Designing a Minibinder against a Terrisporobacter PTS Subunit IIA

A binder for this site on PTS sugar transporter subunit IIA, from Terrisporobacter sp., faced a mixed surface of nonpolar side chains, charges of both signs and exposed loop backbone. The chemical problem was to cover the nonpolar parts without stranding polar groups away from water. All structures and effects on binding described here were computed predictions, plausible at best, and were not measured.

Target sequence: MKNNSVLNNNFIDLNLKSTNREGVLEELTDILYENKIIDDKDGFLKDVYIREYAGSTGVGNHIALPHGKSKYVRKASVVVGRTNCEIEWGSVDGLPVSFFILFAVPEYGDVGIEGKIISSICIKLADDDICRLLLDAKSNEEVFDILYDNN

Starting binder, a helical protein of 93 residues: MSEERLEELIRELRRLRDAPLSLRELLEKLEDLFFRYSEGDDDLPRDVFEILAGAILEYKAAKARRPEDDPEERRRAYRRAADRIIEAIKRRR

Predicted starting complex, target first:
């Protein structure tokens, strides 16, 4: 099973159960909490919502990039999820979303190599072909290959 | 970051803004600049994700208004994204 300091198999759930934005953000946040990346779920969610209210995080092609810079994040991390239904997210292309990449970034301290990994993942999402591959991914390993090393 | 290094970074960002690059190529070069100009205590690497994500959102919003590829609209969206990055960096300093 492929892992790195930012993303591992436990941080990918291609079968999220939620049917709305709030539920998706809660499920993804629960993953961070259960893996001890954050120590206050409500506090972290509040920071994510502050960003959500500042403007759309739906980057088009059915993908959303919710994110939070928060004092409750112990280590820069990425959580990936996919729902079976399409969810309204205010995307820049007007389409609903079903694929989610949640970025958690510490408010303090050096993000070092983890910060570079997160920025590299973000940059891949500028590529519409990468976005299409993510939507069609069949396994956690395929998501890893698309996001981490294979272009 | 010293004032001289910041001015040099802004000059390099402006060169990238004017270069004939794809959005992905621009963002990759910006990432390289951010990490070359960071020193362990600098907040710049911590904010890089928000800056890059904003550039992607700006570019894709412009592209969505025009469904067919148009070099002039792509260049305009690219330039707006680069300008937002430069302004975000200036506000930090």
């Amino acid at each position: 099973m492929k892992n790195n300091s930012v993303l591992n198999n436990n941080f990918i759930d291609l079968n999220l159960k939620s049917t709305n934005r709030e539920g998706v953000l809660e499920e993804l946040t629960d993953i961070l909490y259960e893996n001890k990346i954050i120590d206050d779920k409500d506090g972290f969610l509040k920071d994510v919502y502050i960003r959500e209210y500042a403007g759309s995080t739906g980057v088009g092609n059915h993908i959303a990039l919710p994110h939070g810079k928060s004092k409750y994040v112990r280590k820069a991390s990425v959580v990936v999820g996919r729902t079976n239904c399409e969810i309204e997210w205010g995307s820049v292309d007007g389409l609903p979303v079903s694929f989610f990449i949640l970025f958690a970034v510490p408010e303090y301290g050096d993000v070092g190599i983890e910060g570079k990994i997160i920025s590299s993942i973000c940059i891949k999402l500028a590529d519409d072909d990468i976005c299409r591959l993510l939507l069609d991914a069949k396994s956690n390993e395929e998501v890893f290959d698309i996001l981490y090393d294979n272009n | 970051m010293s004032e001289e290094r910041l001015e040099e970074l802004i000059r390099e960002l402006r060169r990238l803004r004017d270069a004939p690059l794809s959005l992905r190529e621009l963002l990759e070069k910006l990432e390289d600049l951010f990490f070359r100009y960071s020193e362990g205590d600098d907040d710049l690497p911590r904010d890089v994700f928000e800056i890059l994500a904003g550039a992607i959102l700006e570019y894709k919003a412009a592209k969505a208004r025009r469904p067919e590829d148009d070099p002039e609209e792509r260049r305009r969206a690219y330039r707006r994204a680069a300008d937002r990055i430069i302004e975000a960096i200036k506000r930090r300093r």

Each step introduced binder mutations into the best design so far and was judged against that design.

1. Arg24 to Gln was combined with Glu31 to Lys. Arg24 had formed a salt bridge with target Asp127, and Glu31 had hydrogen-bonded to target Ser119 and the Ser120 backbone. The variant greatly underperformed the starting design in silico and was dropped. It could not be placed reliably on the target, so its contacts were unknown. Losing the salt bridge or bringing a positive charge near target Lys116 may have been responsible.

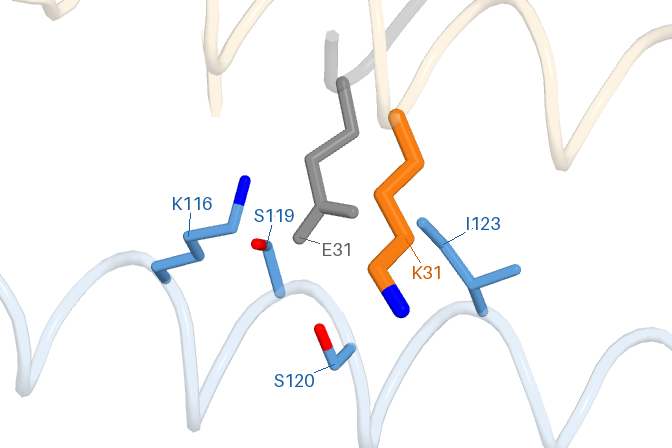
Glu31 to Lys, overlaid on the earlier pose near target Lys116, Ser119, Ser120 and Ile123, with the old side chain gray, the new one orange and the target blue. In every panel, a dashed line is a polar contact in that particular model; the text goes by what most predictions agree on, which may be fewer bonds.

2. The mutations were Leu23 to Glu, Phe49 to Tyr and Ala61 to Leu. Leu23 had touched target Ala126, Ala61 target Val92, and Phe49 a pocket of target His67, Phe103, Ile118 and Cys122. This variant also underperformed severely in silico and was discarded. No trustworthy binding geometry emerged, although a carboxylate and a hydroxyl would both plausibly be costly in nonpolar surroundings.

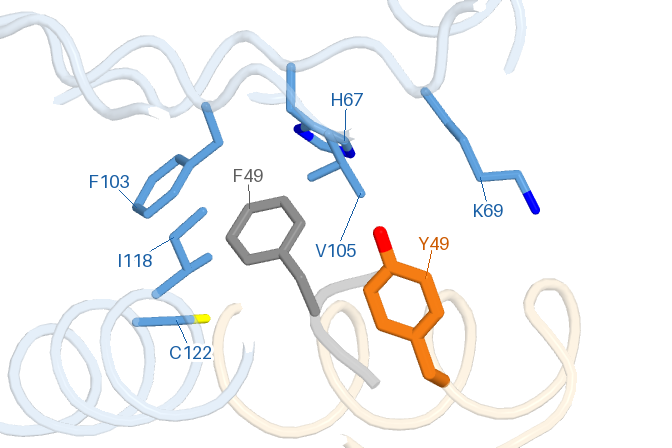
Phe49 to Tyr, overlaid on the earlier pose near target His67, Phe103, Ile118 and Cys122.

3. Leu57 to Gln accompanied Lys60 to Arg. Leu57 had rested on target Thr57 and Val59, while Lys60 had bonded to target Asp128 and the Leu125 backbone. The pair outperformed the starting design in silico by a wide margin and was kept. Gln57 hydrogen-bonded to the backbone of target Ser56 and Gly58. Arg60 retained both lysine bonds and added the target Val59 backbone, probably because its broad guanidinium group could donate in several directions. Both mutations thus gave partners to an exposed loop.

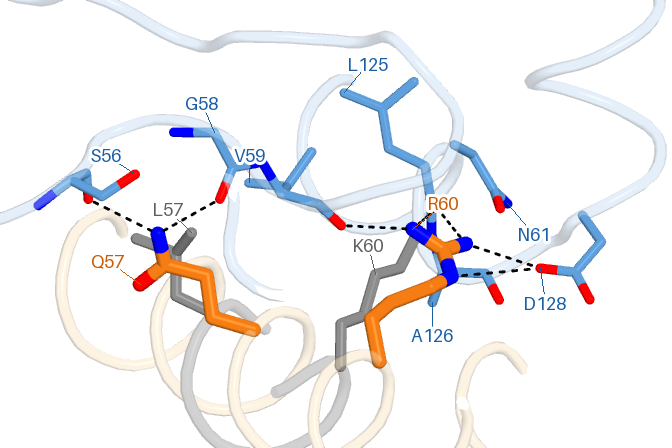
Lys60 to Arg and Leu57 to Gln, with target Ser56, Gly58, Val59, Leu125 and Asp128.

4. Next came Glu31 to Gln, Pro45 to Phe and Arg46 to Phe. The original residues had contacted target Ser119 and Ile123, Val111, and Lys69, respectively. In silico, the variant outperformed its parent, and all three mutations were carried forward. Gln31 hydrogen-bonded to target Ser119, Ser120 and the Lys116 backbone. Phe45 covered target Val105, Val111, Gly115 and Ile118, and Phe46 lay against target His67, Lys69 and Val105. Greater nonpolar burial and less positive charge beside Lys69 probably helped, though the contributions could not be separated.

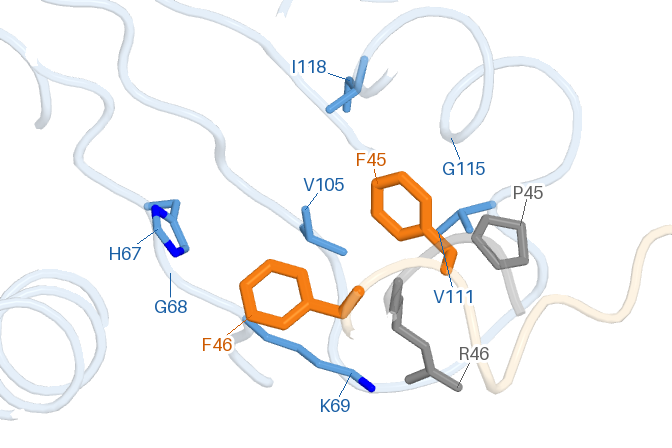
Arg46 to Phe and Pro45 to Phe, with target His67, Lys69, Val105, Val111 and Ile118.

5. Leu23 to Ile, Arg24 to Glu and Phe35 to Leu altered residues touching target Ala126, Asp127 and Lys116, respectively. The result underperformed markedly in silico and was set aside. Ile23 and Leu35 kept their partners, but Glu24 faced the like charge of Asp127, and binder Asp32 lost its salt bridge to Lys116. The charge reversal was the likeliest cause.

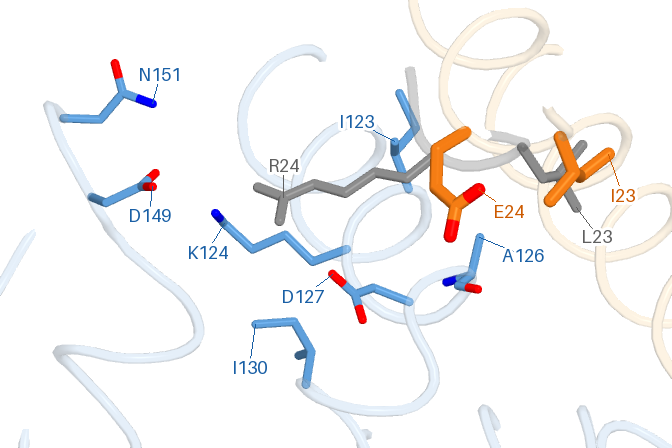
Arg24 to Glu and Leu23 to Ile, with target Lys124, Ala126 and Asp127.

6. Leu27 to Phe was paired with Gln57 to Met. Leu27 had leaned on target Ile123, and Gln57 had bonded to the target Ser56 and Gly58 backbone. The pair underperformed heavily in silico and was rejected. Phe27 still met Ile123, while Met57 touched target Thr57, Val59 and Val92 without hydrogen bonding. Either the lost bonds or the bulkier ring could have been at fault.

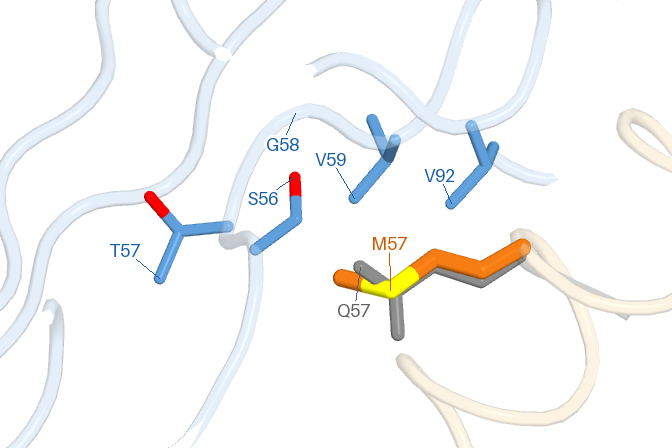
Gln57 to Met, with target Ser56, Thr57, Gly58, Val59 and Val92.

7. This step made Leu27 to Ile, Phe49 to Leu and Lys63 to Ala. Leu27 had contacted target Ile123, Phe49 had filled its pocket, and Lys63 had paired with target Asp128. In silico the variant underperformed by far, and it was abandoned. Ile27 kept its contact, Ala63 had no lasting one, and Leu49 reached only target Cys122. An underfilled pocket was a likely explanation.

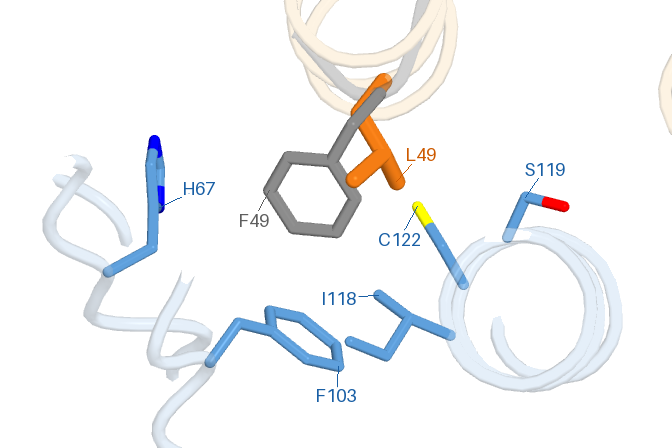
Phe49 to Leu, with target His67, Phe103, Ile118 and Cys122.

8. Arg36 to Lys and Glu39 to Pro, at positions without stable target contacts, joined Asp42 to Met. Asp42 had hydrogen-bonded to the target Val111 and Gly112 backbone while lying near acidic Asp110. The combination outperformed the best design so far in silico and replaced it. Met42 settled against target Pro106, Glu107 and Val111, and its backbone bonded to that of target Gly109. Pro39 grazed Val111, and Lys36 stayed clear. Exchanging charge repulsion for nonpolar contact probably contributed.

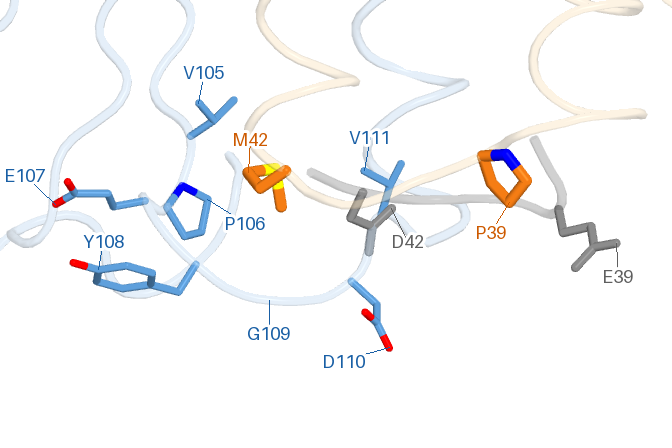
Asp42 to Met and Glu39 to Pro, with the earlier binder overlaid on the new pose beside target Pro106 through Val111.

9. Leu6 to Ile and Leu9 to Phe lay away from the interface, whereas Gly40 to Glu changed a loop residue that had brushed target Val111. The variant underperformed in silico and was not retained. Ile6 and Phe9 remained out of contact, and Glu40 approached target Asp110. Repulsion, lost loop flexibility or altered packing within the binder might have been responsible.

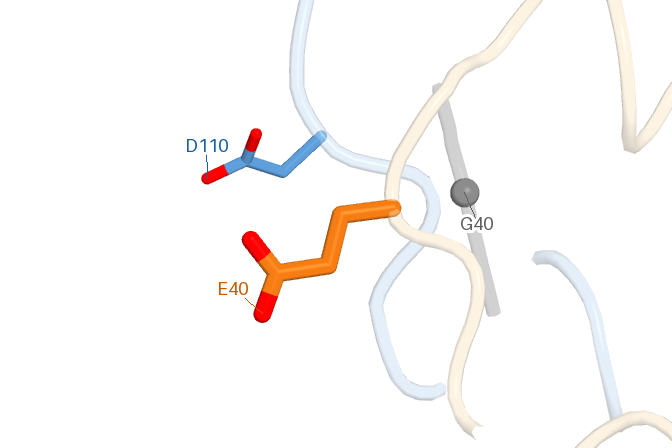
Gly40 to Glu, with target Asp110.

10. Lys29 to Arg and Ala82 to Pro changed residues with no persistent target contact. The variant roughly matched the best design so far in silico and did not replace it. Neither new residue engaged the target, which probably explained the indifference.

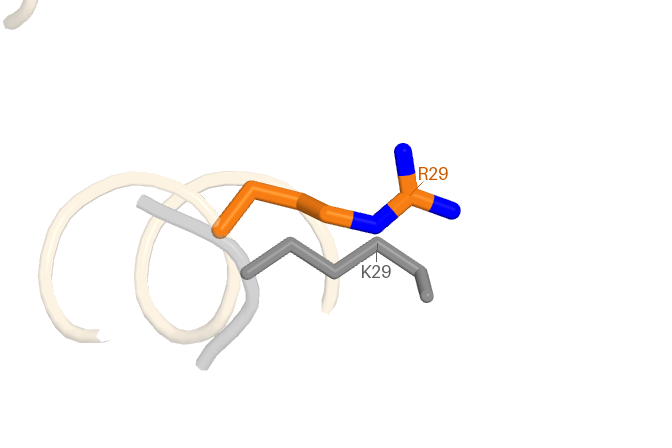
Lys29 to Arg, with no target residue near enough to draw.

11. Glu28 to Asp, Phe49 to Arg and Arg60 to Val were tested together. Glu28 had grazed target Ile123, Phe49 had occupied its pocket, and Arg60 had linked target Asp128 with nearby backbone. The variant underperformed drastically in silico and was dropped. Asp28 changed little, but Arg49 only skimmed target His67 and Cys122, and Val60 made none of arginine's polar bonds. Two anchors were apparently lost at once.

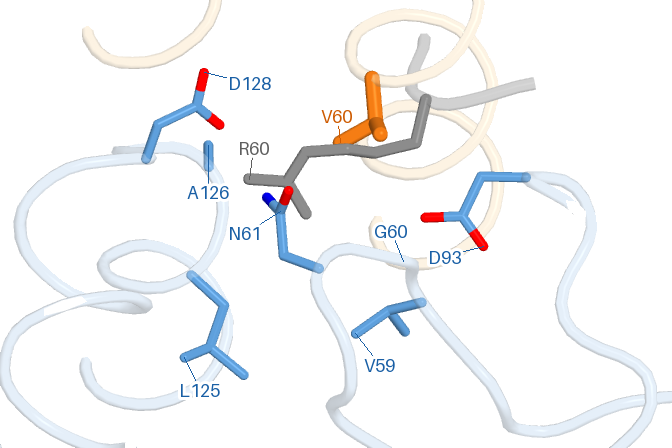
Arg60 to Val, with target Val59, Gly60, Asn61, Leu125 and Asp128.

12. Gly40 to Glu was tried with Leu52 to Phe and Glu58 to Asp. Gly40 had lightly touched target Val111, Leu52 had met target Ile123, and Glu58 had lacked a steady partner. This set underperformed in silico and was discarded. Phe52 added contact with target Ser119 while binder Gln31 lost some, suggesting crowding. Neither Glu40 nor Asp58 engaged the target, so repulsion could not readily explain both Glu40 results.

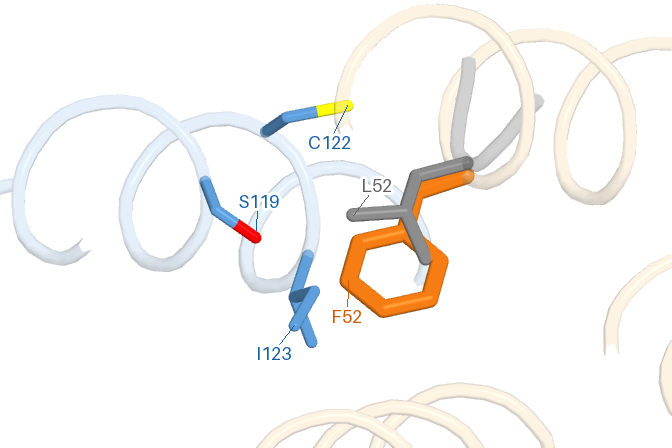
Leu52 to Phe, with target Ser119, Cys122 and Ile123.

13. The mutations were Gln31 to His, Phe45 to Tyr and Ala64 to Asn. Gln31 had bonded to target Ser119 and Ser120, Phe45 had covered target Val111, Gly115, Ile118 and Ser119, and Ala64 had touched target Asp93. The variant underperformed substantially in silico and was rejected. Asn64 gained a bond to the Asp93 backbone, but His31 lost the serine bonds and Tyr45 retained only Val111. The added hydroxyl may have displaced that ring from its nonpolar seat.

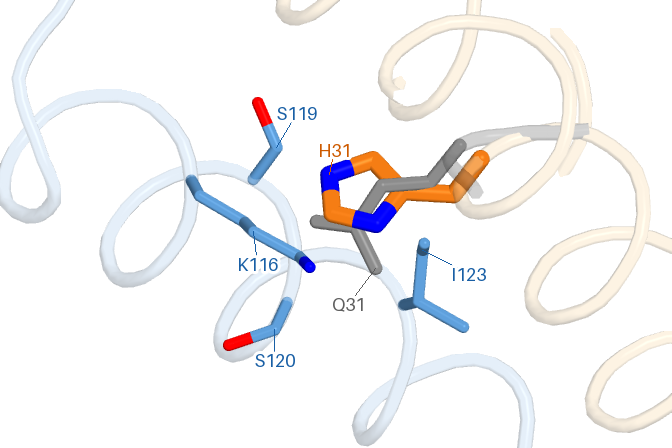
Gln31 to His, with target Lys116, Ser119, Ser120 and Ile123.

14. Ile56 to Ala, Ala61 to Gly and Lys63 to Gln shortened three side chains. Ile56 had covered target Cys122, Leu125 and Ala126, Ala61 had grazed target Val92, and Lys63 had paired with target Asp128. In silico the variant greatly underperformed and was set aside. None of the replacements held a contact, the binder shifted, and Arg24 lost its salt bridge to target Asp127. Lost packing and a helix weakened by glycine were plausible causes.

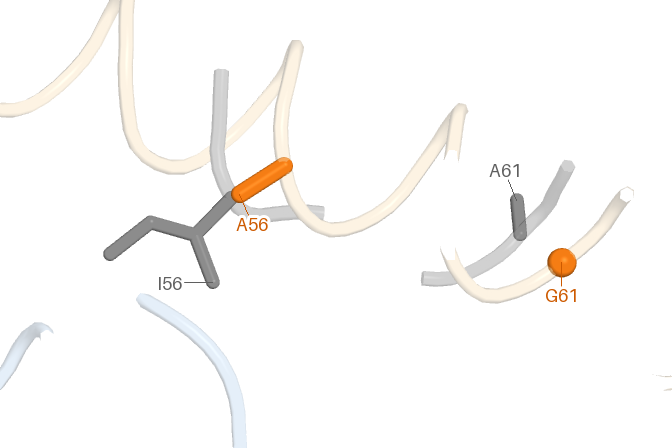
Ile56 to Ala and Ala61 to Gly, with the earlier binder overlaid on the new pose and no target residue near enough to draw.

15. Leu23 to Phe, Leu27 to Phe and Phe46 to His came next. The leucines had touched target Ala126 and Ile123, and Phe46 had spanned target His67, Gly68, Lys69 and Val105. The variant underperformed by a large margin in silico and was abandoned. The new phenylalanines gained no partners, and His46 kept only Lys69, perhaps being too small and polar for the patch.

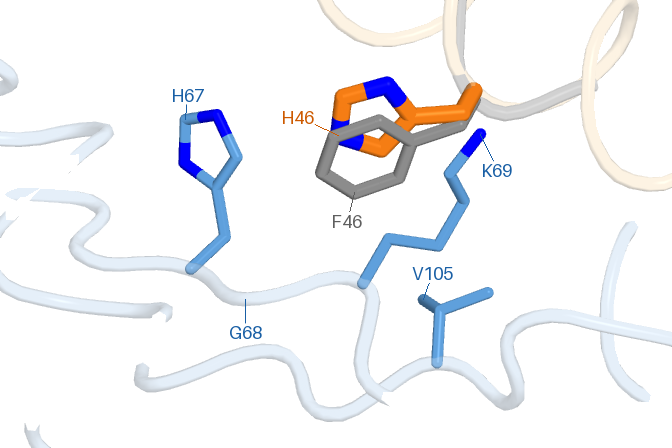
Phe46 to His, with target His67, Gly68, Lys69 and Val105.

16. Gln31 to Asn, Gln57 to Phe and Lys63 to Gln changed residues that had bonded, respectively, to target Ser119 and Ser120, the target Ser56 and Gly58 backbone, and target Asp128. The variant performed about as well in silico as the best design so far, which was retained. All those bonds disappeared, but Phe57 spread over target Thr57, Gly58, Val59, Leu65 and Val92. Broader packing may have compensated, and evidently none of these bonds was indispensable.

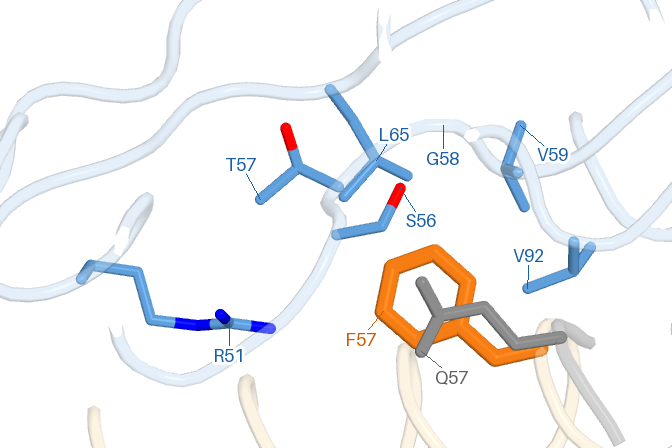
Gln57 to Phe, with target Thr57, Gly58, Val59, Leu65 and Val92.

The best design overall came from step 8 and also carried the mutations of steps 3 and 4. It far outperformed the starting binder in silico, with a confidently predicted interface.

Final sequence: MSEERLEELIRELRRLRDAPLSLRELLEKLQDLFFKYSPGDMDLFFDVFEILAGAIQEYRAAKARRPEDDPEERRRAYRRAADRIIEAIKRRR

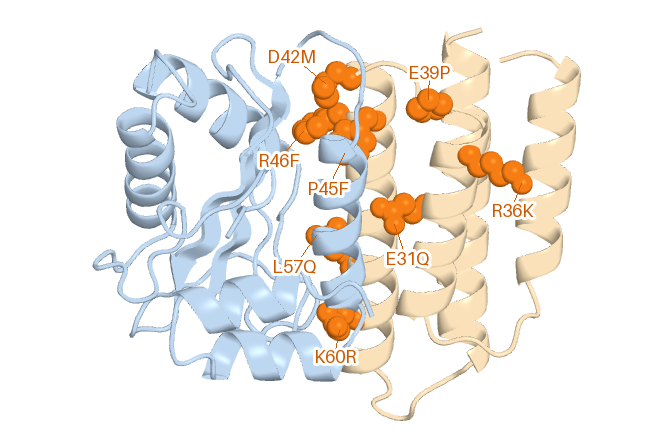
The final complex, with the target pale blue, the binder pale orange and side chains that differ from the start as orange spheres.

The predictions favored a nonpolar center: binder Phe49 in the pocket of target His67, Phe103, Ile118 and Cys122, with Phe45, Phe46, Met42 and Ile56 covering the surrounding surface. Leucines at binder positions 23, 27 and 52 suited target Ala126 and Ile123. At the edges, they favored Arg24 beside target Asp127 and Arg60 between target Asp128 and the loop backbone. Binder Gln31 suited the target serines and Gln57 the target loop, although Asn31 and Phe57 were tolerated together with the loss of Lys63.

The predictions disfavored smaller or more polar replacements for the central phenylalanines and Ile56, extra bulk on the leucines, replacement of binder Gly40 by glutamate, and acidic side chains facing target Asp110 or Asp127. Because every step combined mutations, these preferences remained inferences about individual positions.